Engineer: The target is a putative glutamine amidotransferase from Chitinophagaceae.

Target sequence: MKIGLTYTGSESKHANYARWLKGDDAIEVITLSAELNNLDAAAACDGIVLSGGVDIAPGYYSGKDGYLNAPDHFQEERDAFETAVFRQAQDQGLPVLGICRGMQLINCIYGGTLVQDLGARNEVHKVANSRDKVHGIHIKNDSILYQAVGSELCAVNSAHHQAIGNLGRDLQITATAPDGVAEALERLSPSSHPFLLCVQWHPERMYHFGLQQTPPSQRIRELFLEAIQSK

Starting minibinder: QSLEKILEQYRIIMKVYQNEFIEKKGVDISLDEYIKYYLNMDPKEKAEILKEMKKNFGWKNFDKDLEAFLEEWKKENQ

Predicted complex (target, then binder):
């Protein structure tokens, strides 16, 4: 089984995803990046994971350049490359998992927008002192996420300052934080489309809280692998 | 959704706050020891932690479900 994983911008962060995806299974993780320009390698994968990272360039959602907590530099080559990876994966019918920034990019690809900075809500969502936050979510009962988690309630980590604004076409929100921030996206009509699950949290690094064996980490990985095996 | 699954989420909340306690105090404390510490905490301090928990988790029936979890824990731990 080959899983394409988009490069996060640091080796240590990328290793969290690769380790989480592999687990104890015979899984080959293929690094995908604008620098490698390896869209052909993505085409040979059985499933795709869009990882976290630096804010998406505002042009992708008609946003403004000068917002609070904006990065010093945008990574437009990464934005364009990963958009191409996602579109190719959809054309091939490949399962896709979008994580944090990856969720936000997919929303933009479907014509949605982002809240560029959460302002006061950063206290709940944005990393502080090199530590992720932790908060609850409510999960929609008839969602792919609910079938994985088995509960309307769970605890997740958080390390983001942007969020879904206007929802993209043909998507639905399947989990929310107490303050209304969208925490998961799925296809509005999943039976007519390839597997797509997007989450705002970081399932690959929940070990900081001893939560790595809880459904929002373990079952997300398992569900994605099951979708690959079913295609 | 079963009561058992709901109460497990409150055990997870306690685990989160146990981990925060360990990080801040530099003291190794078990989950059961942390729950006991929480139960014996000064009411004003407990109210402030509870307010933070509700801000971060905000689930329906939070007070009632947390109480149910703590009562079940007491039965098992005397």
């Amino acid at each position: 089984m080959k899983i394409g994983l988009t490069y996060t911008g640091s080796e240590s962060k990328h290793a969290n995803y690769a380790r989480w995806l592999k687990g104890d299974d015979a899984i080959e993780v293929i690094t995908l990046s604008a620098e490698l320009n390896n869209l052909d390698a993505a085409a040979a994968c059985d499933g795709i994971v869009l990882s976290g990272g630096v804010d998406i360039a505002p042009g992708y959602y008609s946003g403004k350049d000068g917002y609070l907590n904006a990065p010093d530099h945008f990574q437009e080559e990464r934005d364009a490359f990963e958009t191409a990876v996602f579109r190719q994966a959809q054309d091939q019918g490949l399962p896709v998992l979008g994580i944090c920034r990856g969720m936000q990019l997919i929303n933009c690809i479907y014509g949605g927008t982002l809240v560029q900075d959460l302002g006061a809500r950063n206290e709940v969502h944005k990393v502080a002192n090199s530590r992720d936050k932790v908060h609850g979510i409510h999960i929609k009962n008839d969602s792919i996420l609910y079938q994985a988690v088995g509960s309307e309630l769970c605890a997740v980590n958080s390390a983001h300052h942007q969020a879904i604004g206007n929802l993209g076409r043909d998507l639905q929100i399947t989990a929310t934080a107490p303050d209304g921030v969208a925490e998961a996206l799925e296809r509005l009509s999943p039976s007519s489309h390839p597997f797509l699950l997007c989450v705002q949290w970081h399932p690959e690094r929940m070990y900081h809280f001893g939560l790595q064996q809880t459904p929002p980490s373990q079952r997300i990985r398992e569900l994605f692998l099951e979708a690959i095996q079913s295609k | 959704q079963s009561l058992e699954k709901i109460l497990e989420q409150y055990r997870i909340i306690m685990k989160v706050y146990q981990n925060e306690f360990i990080e801040k105090k530099g003291v190794d404390i078990s989950l059961d020891e942390y729950i006991k510490y929480y139960l014996n905490m000064d009411p004003k301090e407990k109210a402030e932690i509870l307010k933070e928990m509700k801000k971060n988790f905000g689930w329906k029936n939070f007070d009632k479900d947390l109480e149910a979890f703590l009562e079940e824990w007491k039965k098992e731990n005397q």

Analyst: Every structure and binding effect here is a computer prediction, not a measurement.

Engineer: The first step changes the binder's Lys15 to Pro and Glu23 to Ala, both in helix 1. Lys15 rests against the target's Gly210, and Glu23 forms a salt bridge with its Arg131. What happens?

Analyst: The pair is predicted to weaken binding greatly and is dropped. Neither new residue keeps a steady target contact. Proline probably disrupts the helix, and alanine cannot pair with arginine, but their effects aren't separated.

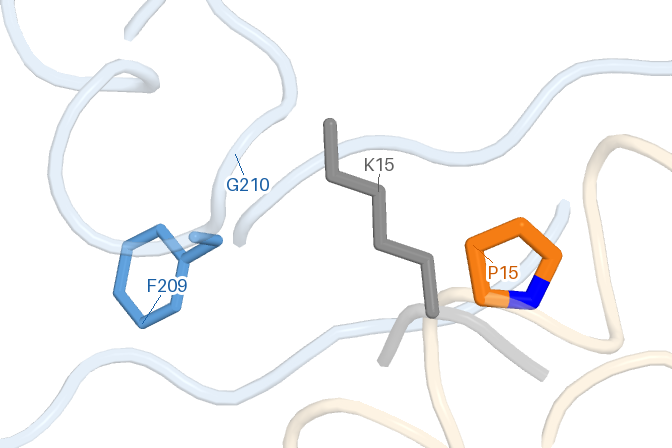
Binder Lys15 to Pro near target Phe209 and Gly210, with the old side chain gray, the new one orange and target residues blue. In every panel, a dashed line is a polar contact in that particular model; a bond that most other predictions lack is treated as absent in the text.

Engineer: What about Gln1 to Met with Lys60 to Arg, both in loops? Gln1 touches target Ser151 and hydrogen-bonds to the Glu152 backbone, while Lys60 grazes target His138.

Analyst: That is a poorer predicted binder, so the parent sequence stays. Met1 lies against target Leu153, Arg60 has no lasting contact, and binder Trp59 loses its hydrogen bond to target Ile137. Giving up Gln1's polar contact may contribute.

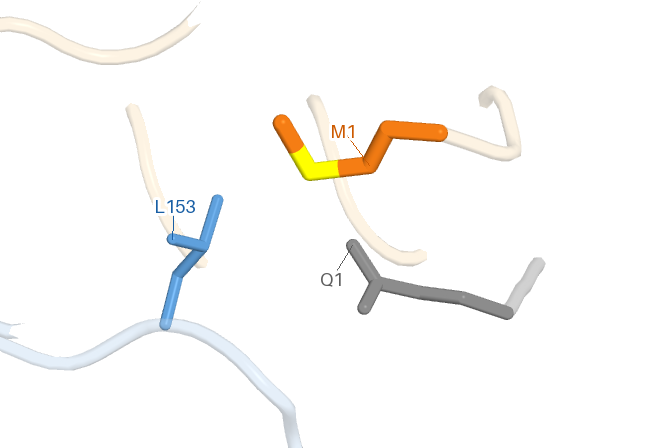
Binder Gln1 to Met beside target Leu153, with the old binder overlaid on the new pose.

Engineer: And Gln9 to Phe? This helix 1 residue sits against the target's strand residues Leu153 and Cys154.

Analyst: It is computed to be favorable and joins the parent sequence. Phe9 keeps those partners and reaches target Gly136. Binder Trp59 trades its hydrogen bond for packing against target Ile137, Ala177 and Pro178. The ring likely covers this largely nonpolar patch better than an amide does.

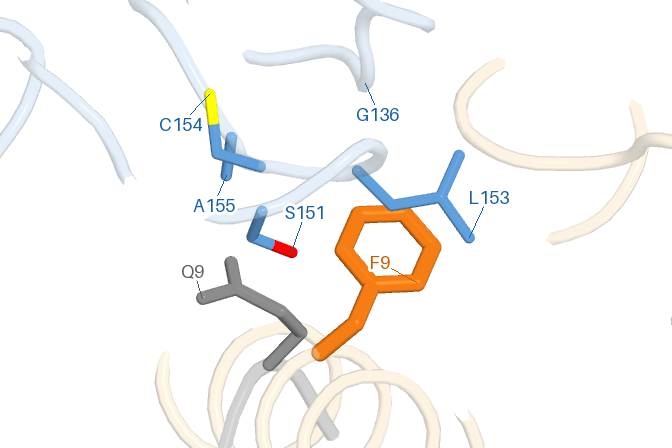
Binder Gln9 to Phe among target Gly136, Leu153 and Cys154.

Engineer: Next come Phe9 to Gln, Asn19 to Leu and Ile29 to Val. Phe9 covers that patch, Asn19 in helix 1 hydrogen-bonds to the target's Phe209 backbone, and loop residue Ile29 has no regular target partner.

Analyst: The variant is far inferior by the score and is discarded. Gln9 bonds to the backbone of target Leu153, and Leu19 leans on Phe209. Lost aromatic packing may matter, though no single mutation can be blamed.

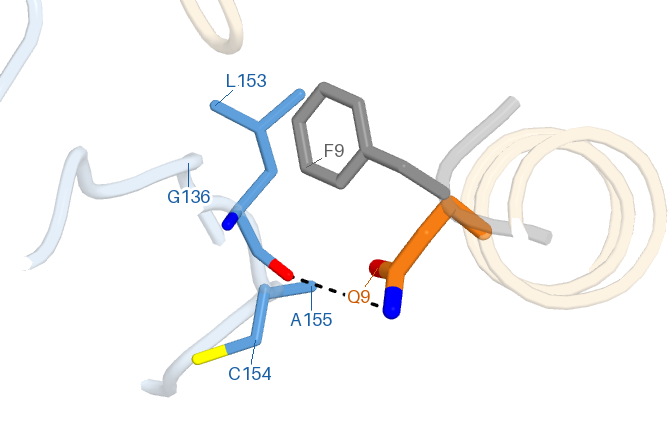
Binder Phe9 to Gln near target Gly136, Leu153 and Cys154.

Engineer: How does Lys5 to Gln fare? In the parent sequence, this helix 1 lysine only brushes target Gly150 and Ser151.

Analyst: Predicted binding is essentially unchanged, so Lys5 stays. Gln5 hydrogen-bonds to the Gly150 backbone, which may merely replace a bond to water.

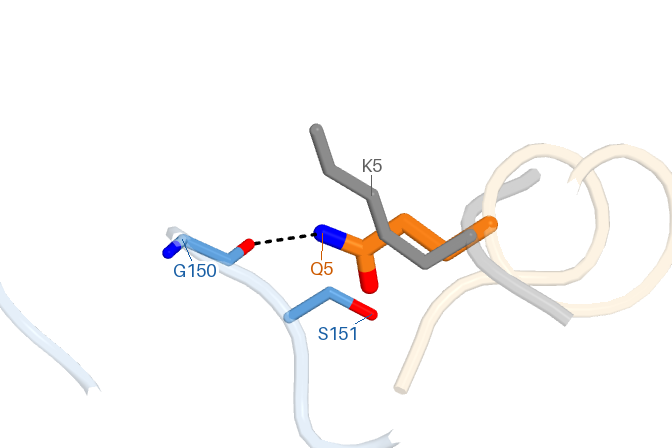
Binder Lys5 to Gln beside target Gly150 and Ser151.

Engineer: Now Lys5 to Phe with Phe57 to Ser? Lys5 has that light contact, and Phe57 in helix 3 lies across the target's Val134, His135 and Gly136.

Analyst: This is computed to be strongly unfavorable and isn't kept. The binder can't be placed reliably, so its new contacts are unknown. A small polar serine plausibly leaves that strand uncovered, but Phe5 could also contribute.

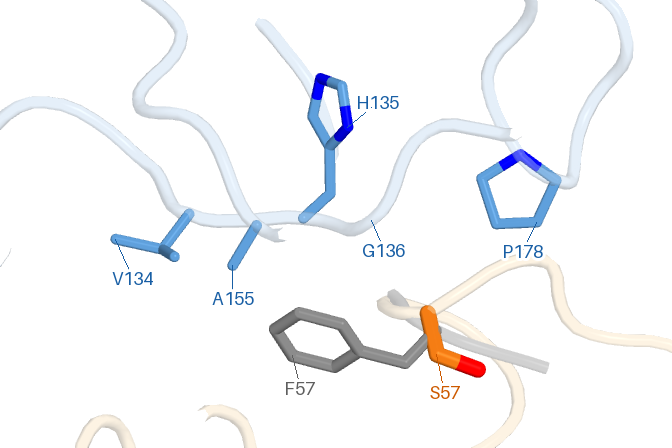
Binder Phe57 to Ser, overlaid on the parent's pose near target Val134, His135 and Gly136.

Engineer: What does Asn19 to Leu do alone, given asparagine's bond to the target's Phe209 backbone?

Analyst: It is about level by the score, and Asn19 remains. Leu19 rests against Phe209, so nonpolar contact may offset the missing bond. By itself, this mutation doesn't account for the large drop in the fourth step.

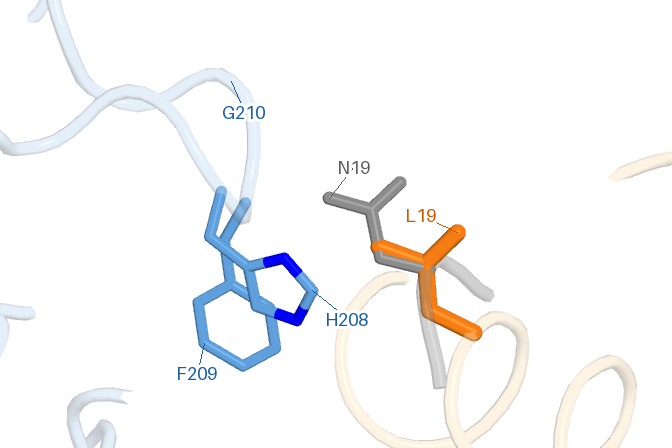
Binder Asn19 to Leu by target His208, Phe209 and Gly210.

Engineer: This step combines Phe9 to Gln, Asn56 to Arg and Trp59 to Phe. Phe9 covers the target's Leu153 patch. Asn56, in helix 3, touches target His135 and pairs backbone to backbone with Gly136. Loop residue Trp59 spans target Gly136 through His138, Leu153, Ala177 and Pro178.

Analyst: The combination is computed to be roughly neutral, leaving the parent sequence in place. Gln9 touches Leu153, Phe59 keeps tryptophan's partners, and Arg56 keeps asparagine's while bonding to the target's Val134 backbone. Since glutamine at position 9 is otherwise inferior to phenylalanine, the other mutations may compensate.

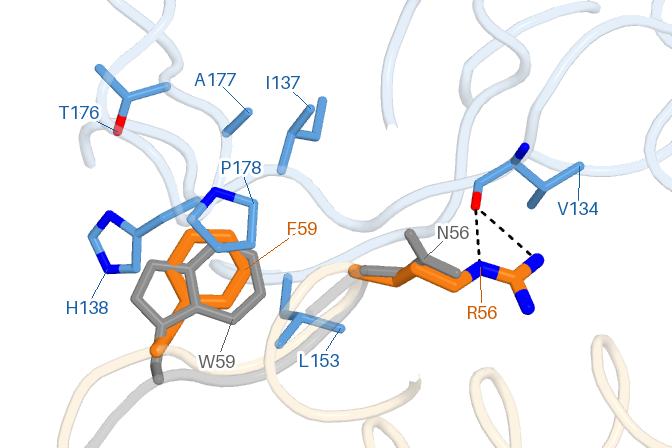
Binder Trp59 to Phe and Asn56 to Arg near target Val134, His138 and Pro178.

Engineer: What about Ser2 to Asn, Lys5 to Gln and Asn19 to His? Loop residue Ser2 has no stable contact, Lys5 skims target Gly150 and Ser151, and Asn19 bonds to target Phe209.

Analyst: Predicted binding hardly moves, and none is adopted. Asn2 stays unengaged, while Gln5 bonds to Gly150 and touches Ser151. His19 bonds to the target's His208 backbone and rests on Phe209. These target loops seem to accept alternative partners without rewarding them.

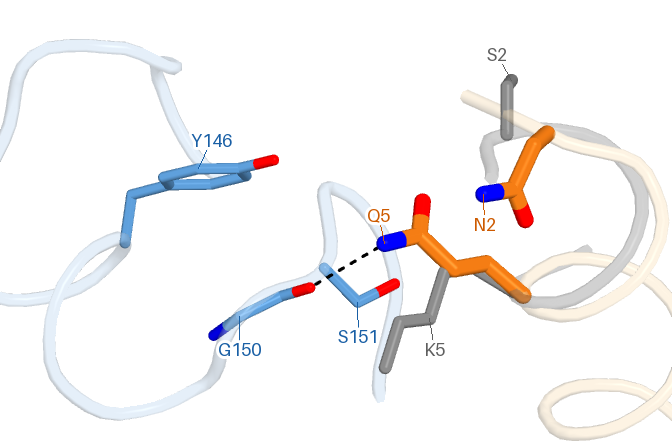
Binder Lys5 to Gln and Ser2 to Asn with target Tyr146, Gly150 and Ser151.

Engineer: Then Phe9 to Glu, Asn19 to Ile and Trp59 to Met? Both rings touch target Gly136 and Leu153, and Asn19 has its Phe209 bond.

Analyst: Together they are predicted to weaken binding and are set aside. The pose shifts, with Ile19 against target Phe209 through Leu211. Glu9 touches Leu153 but approaches the target's negative Glu152, and Met59 retains only Leu153. Charge repulsion and lost aromatic coverage are both plausible causes.

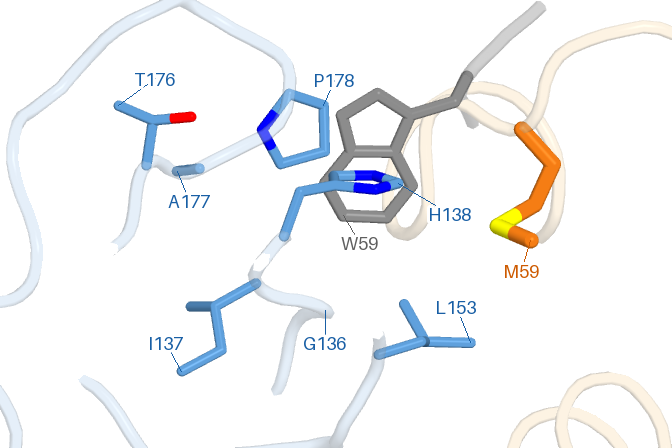
Binder Trp59 to Met among target His138, Leu153, Ala177 and Pro178.

Engineer: And Phe9 to Leu alone, where the ring meets target Gly136, Leu153 and Cys154?

Analyst: It is a comparable predicted binder, so Phe9 stays. Leu9 keeps Leu153 and Cys154, suggesting that hydrophobic bulk matters more here than aromaticity.

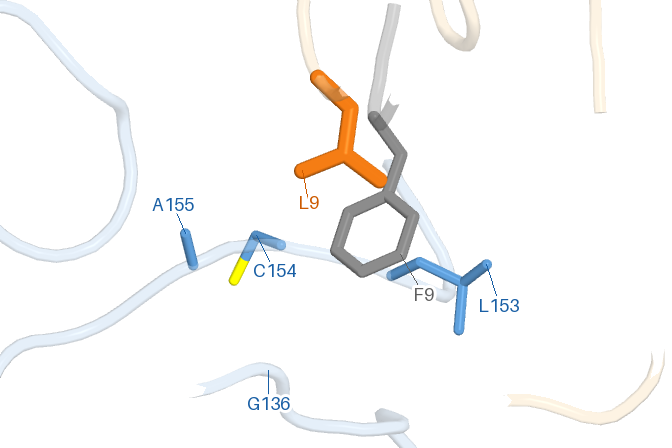
Binder Phe9 to Leu near target Gly136, Leu153 and Cys154.

Engineer: In helix 4, Asp65 to Asn comes with Glu72 to Lys. Neither original residue touches the target consistently.

Analyst: The pair is superior by the score, and both enter the parent sequence. Neither new residue makes steady contact, though binder Glu23 gains packing against target Arg131. The contacts don't really explain this result, and the shift toward positive charge may act indirectly.

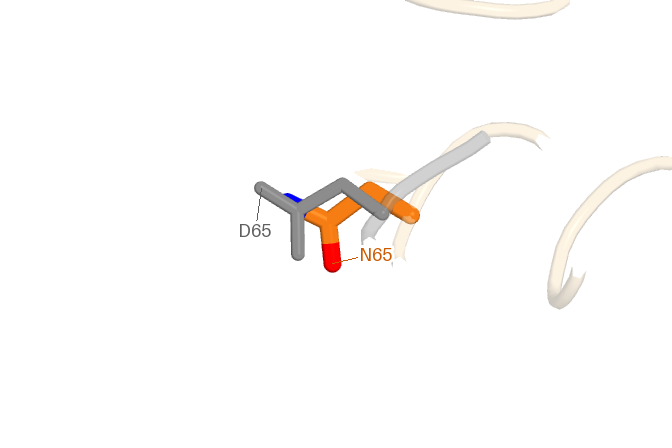
Binder Asp65 to Asn, with no target residue close enough to show.

Engineer: What of Ser30 to Thr, at a loop position without a regular target partner?

Analyst: No appreciable change is predicted, and Ser30 is retained. Thr30 is equally unengaged, as seems reasonable for a conservative swap outside the interface.

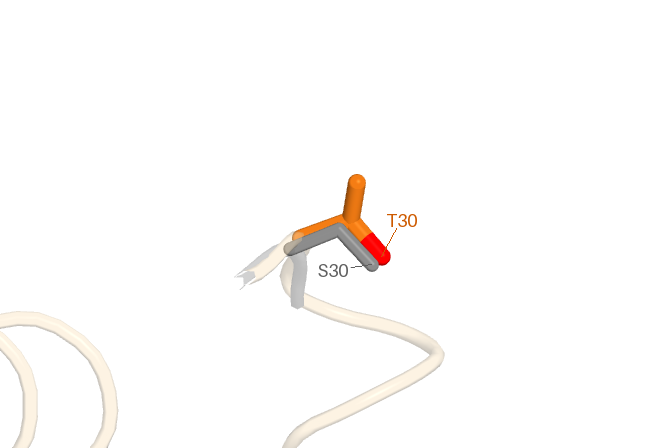
Binder Ser30 to Thr, with no target residue within drawing range.

Engineer: Next are Glu23 to Tyr, Asn56 to Gln and Trp59 to Tyr. Glu23 pairs with target Arg131, Asn56 meets target His135 and Gly136, and Trp59 covers the target surface around His138 and Pro178.

Analyst: These are predicted to strengthen binding, and all are carried forward. Tyr23 lies against Arg131 without the salt bridge. Gln56 adds a bond to the target's Val134 backbone. Tyr59 keeps tryptophan's packing and hydrogen-bonds to the backbones of target Gly136, His138 and Thr176. Satisfying backbone groups while preserving ring coverage probably helps, but the credit belongs to the set.

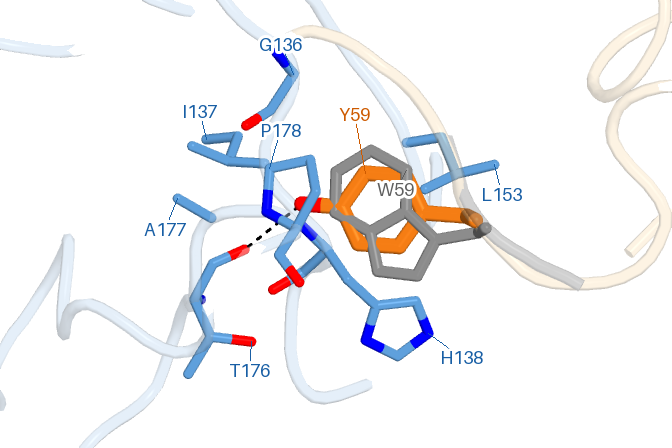
Binder Trp59 to Tyr among target Gly136, His138, Thr176 and Pro178.

Engineer: How about Lys5 to Ala with Phe57 to Tyr? Lys5 now bonds to the target's Gly150 backbone, and Phe57 still covers target Val134 through Gly136.

Analyst: That is computed to be unfavorable, so the parent sequence stands. Ala5 just grazes target Ser151, while Tyr57 keeps phenylalanine's partners. The cost could come from the lost bond or from a poorly accommodated hydroxyl.

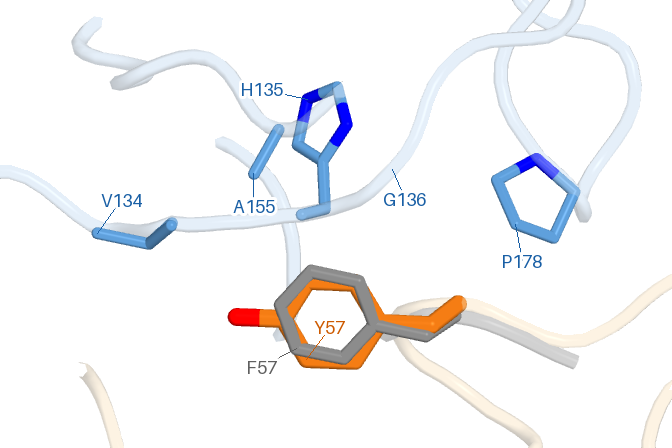
Binder Phe57 to Tyr beside target Val134, His135 and Gly136.

Engineer: Which design is best overall?

Analyst: The one carrying Gln9 to Phe, Glu23 to Tyr, Asn56 to Gln, Trp59 to Tyr, Asp65 to Asn and Glu72 to Lys. It is a far better predicted binder than the start, with a confidently modelled interface.

Final sequence: QSLEKILEFYRIIMKVYQNEFIYKKGVDISLDEYIKYYLNMDPKEKAEILKEMKKQFGYKNFDKNLEAFLEKWKKENQ

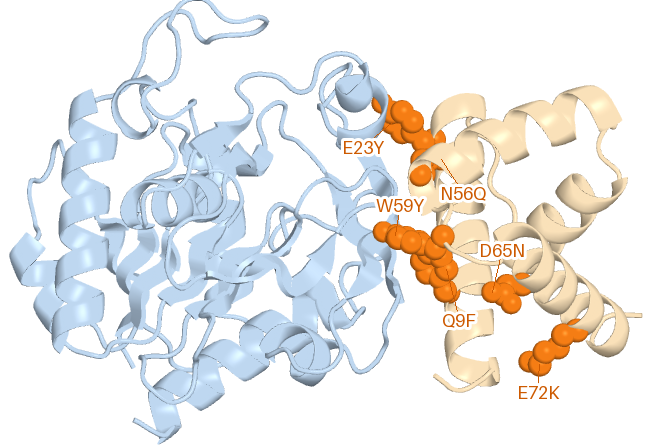
The final complex, with the target pale blue, the binder pale orange and mutated side chains as orange spheres.

Engineer: So what does this target want from a binder?

Analyst: The predictions favor nonpolar coverage of the target's strands, at Val134 through His138 and at Leu153 and Cys154, together with hydrogen bonds to exposed backbone. On the binder, that means Phe or Leu at 9, Phe at 57 and an aromatic at 59. The best combination has Tyr59 and Gln56 bonding to the target backbone, although positions 56, 57 and 59 are only ever changed alongside others.

Around that center, binder Gln1 and Lys5 bond to the target's Gly150 to Glu152 loop, while binder Glu20 and Lys55 form salt bridges with target Arg131 and Glu123, respectively. Binder position 19 tolerates polar or nonpolar residues, and a less acidic helix 4 is favored for unclear reasons.

On the evidence of combined mutations, the predictions argue against proline within helix 1, negative charge at 9 near target Glu152, nonpolar replacements at 1 and 5, Ser or Tyr at 57, and losing the ring at 59.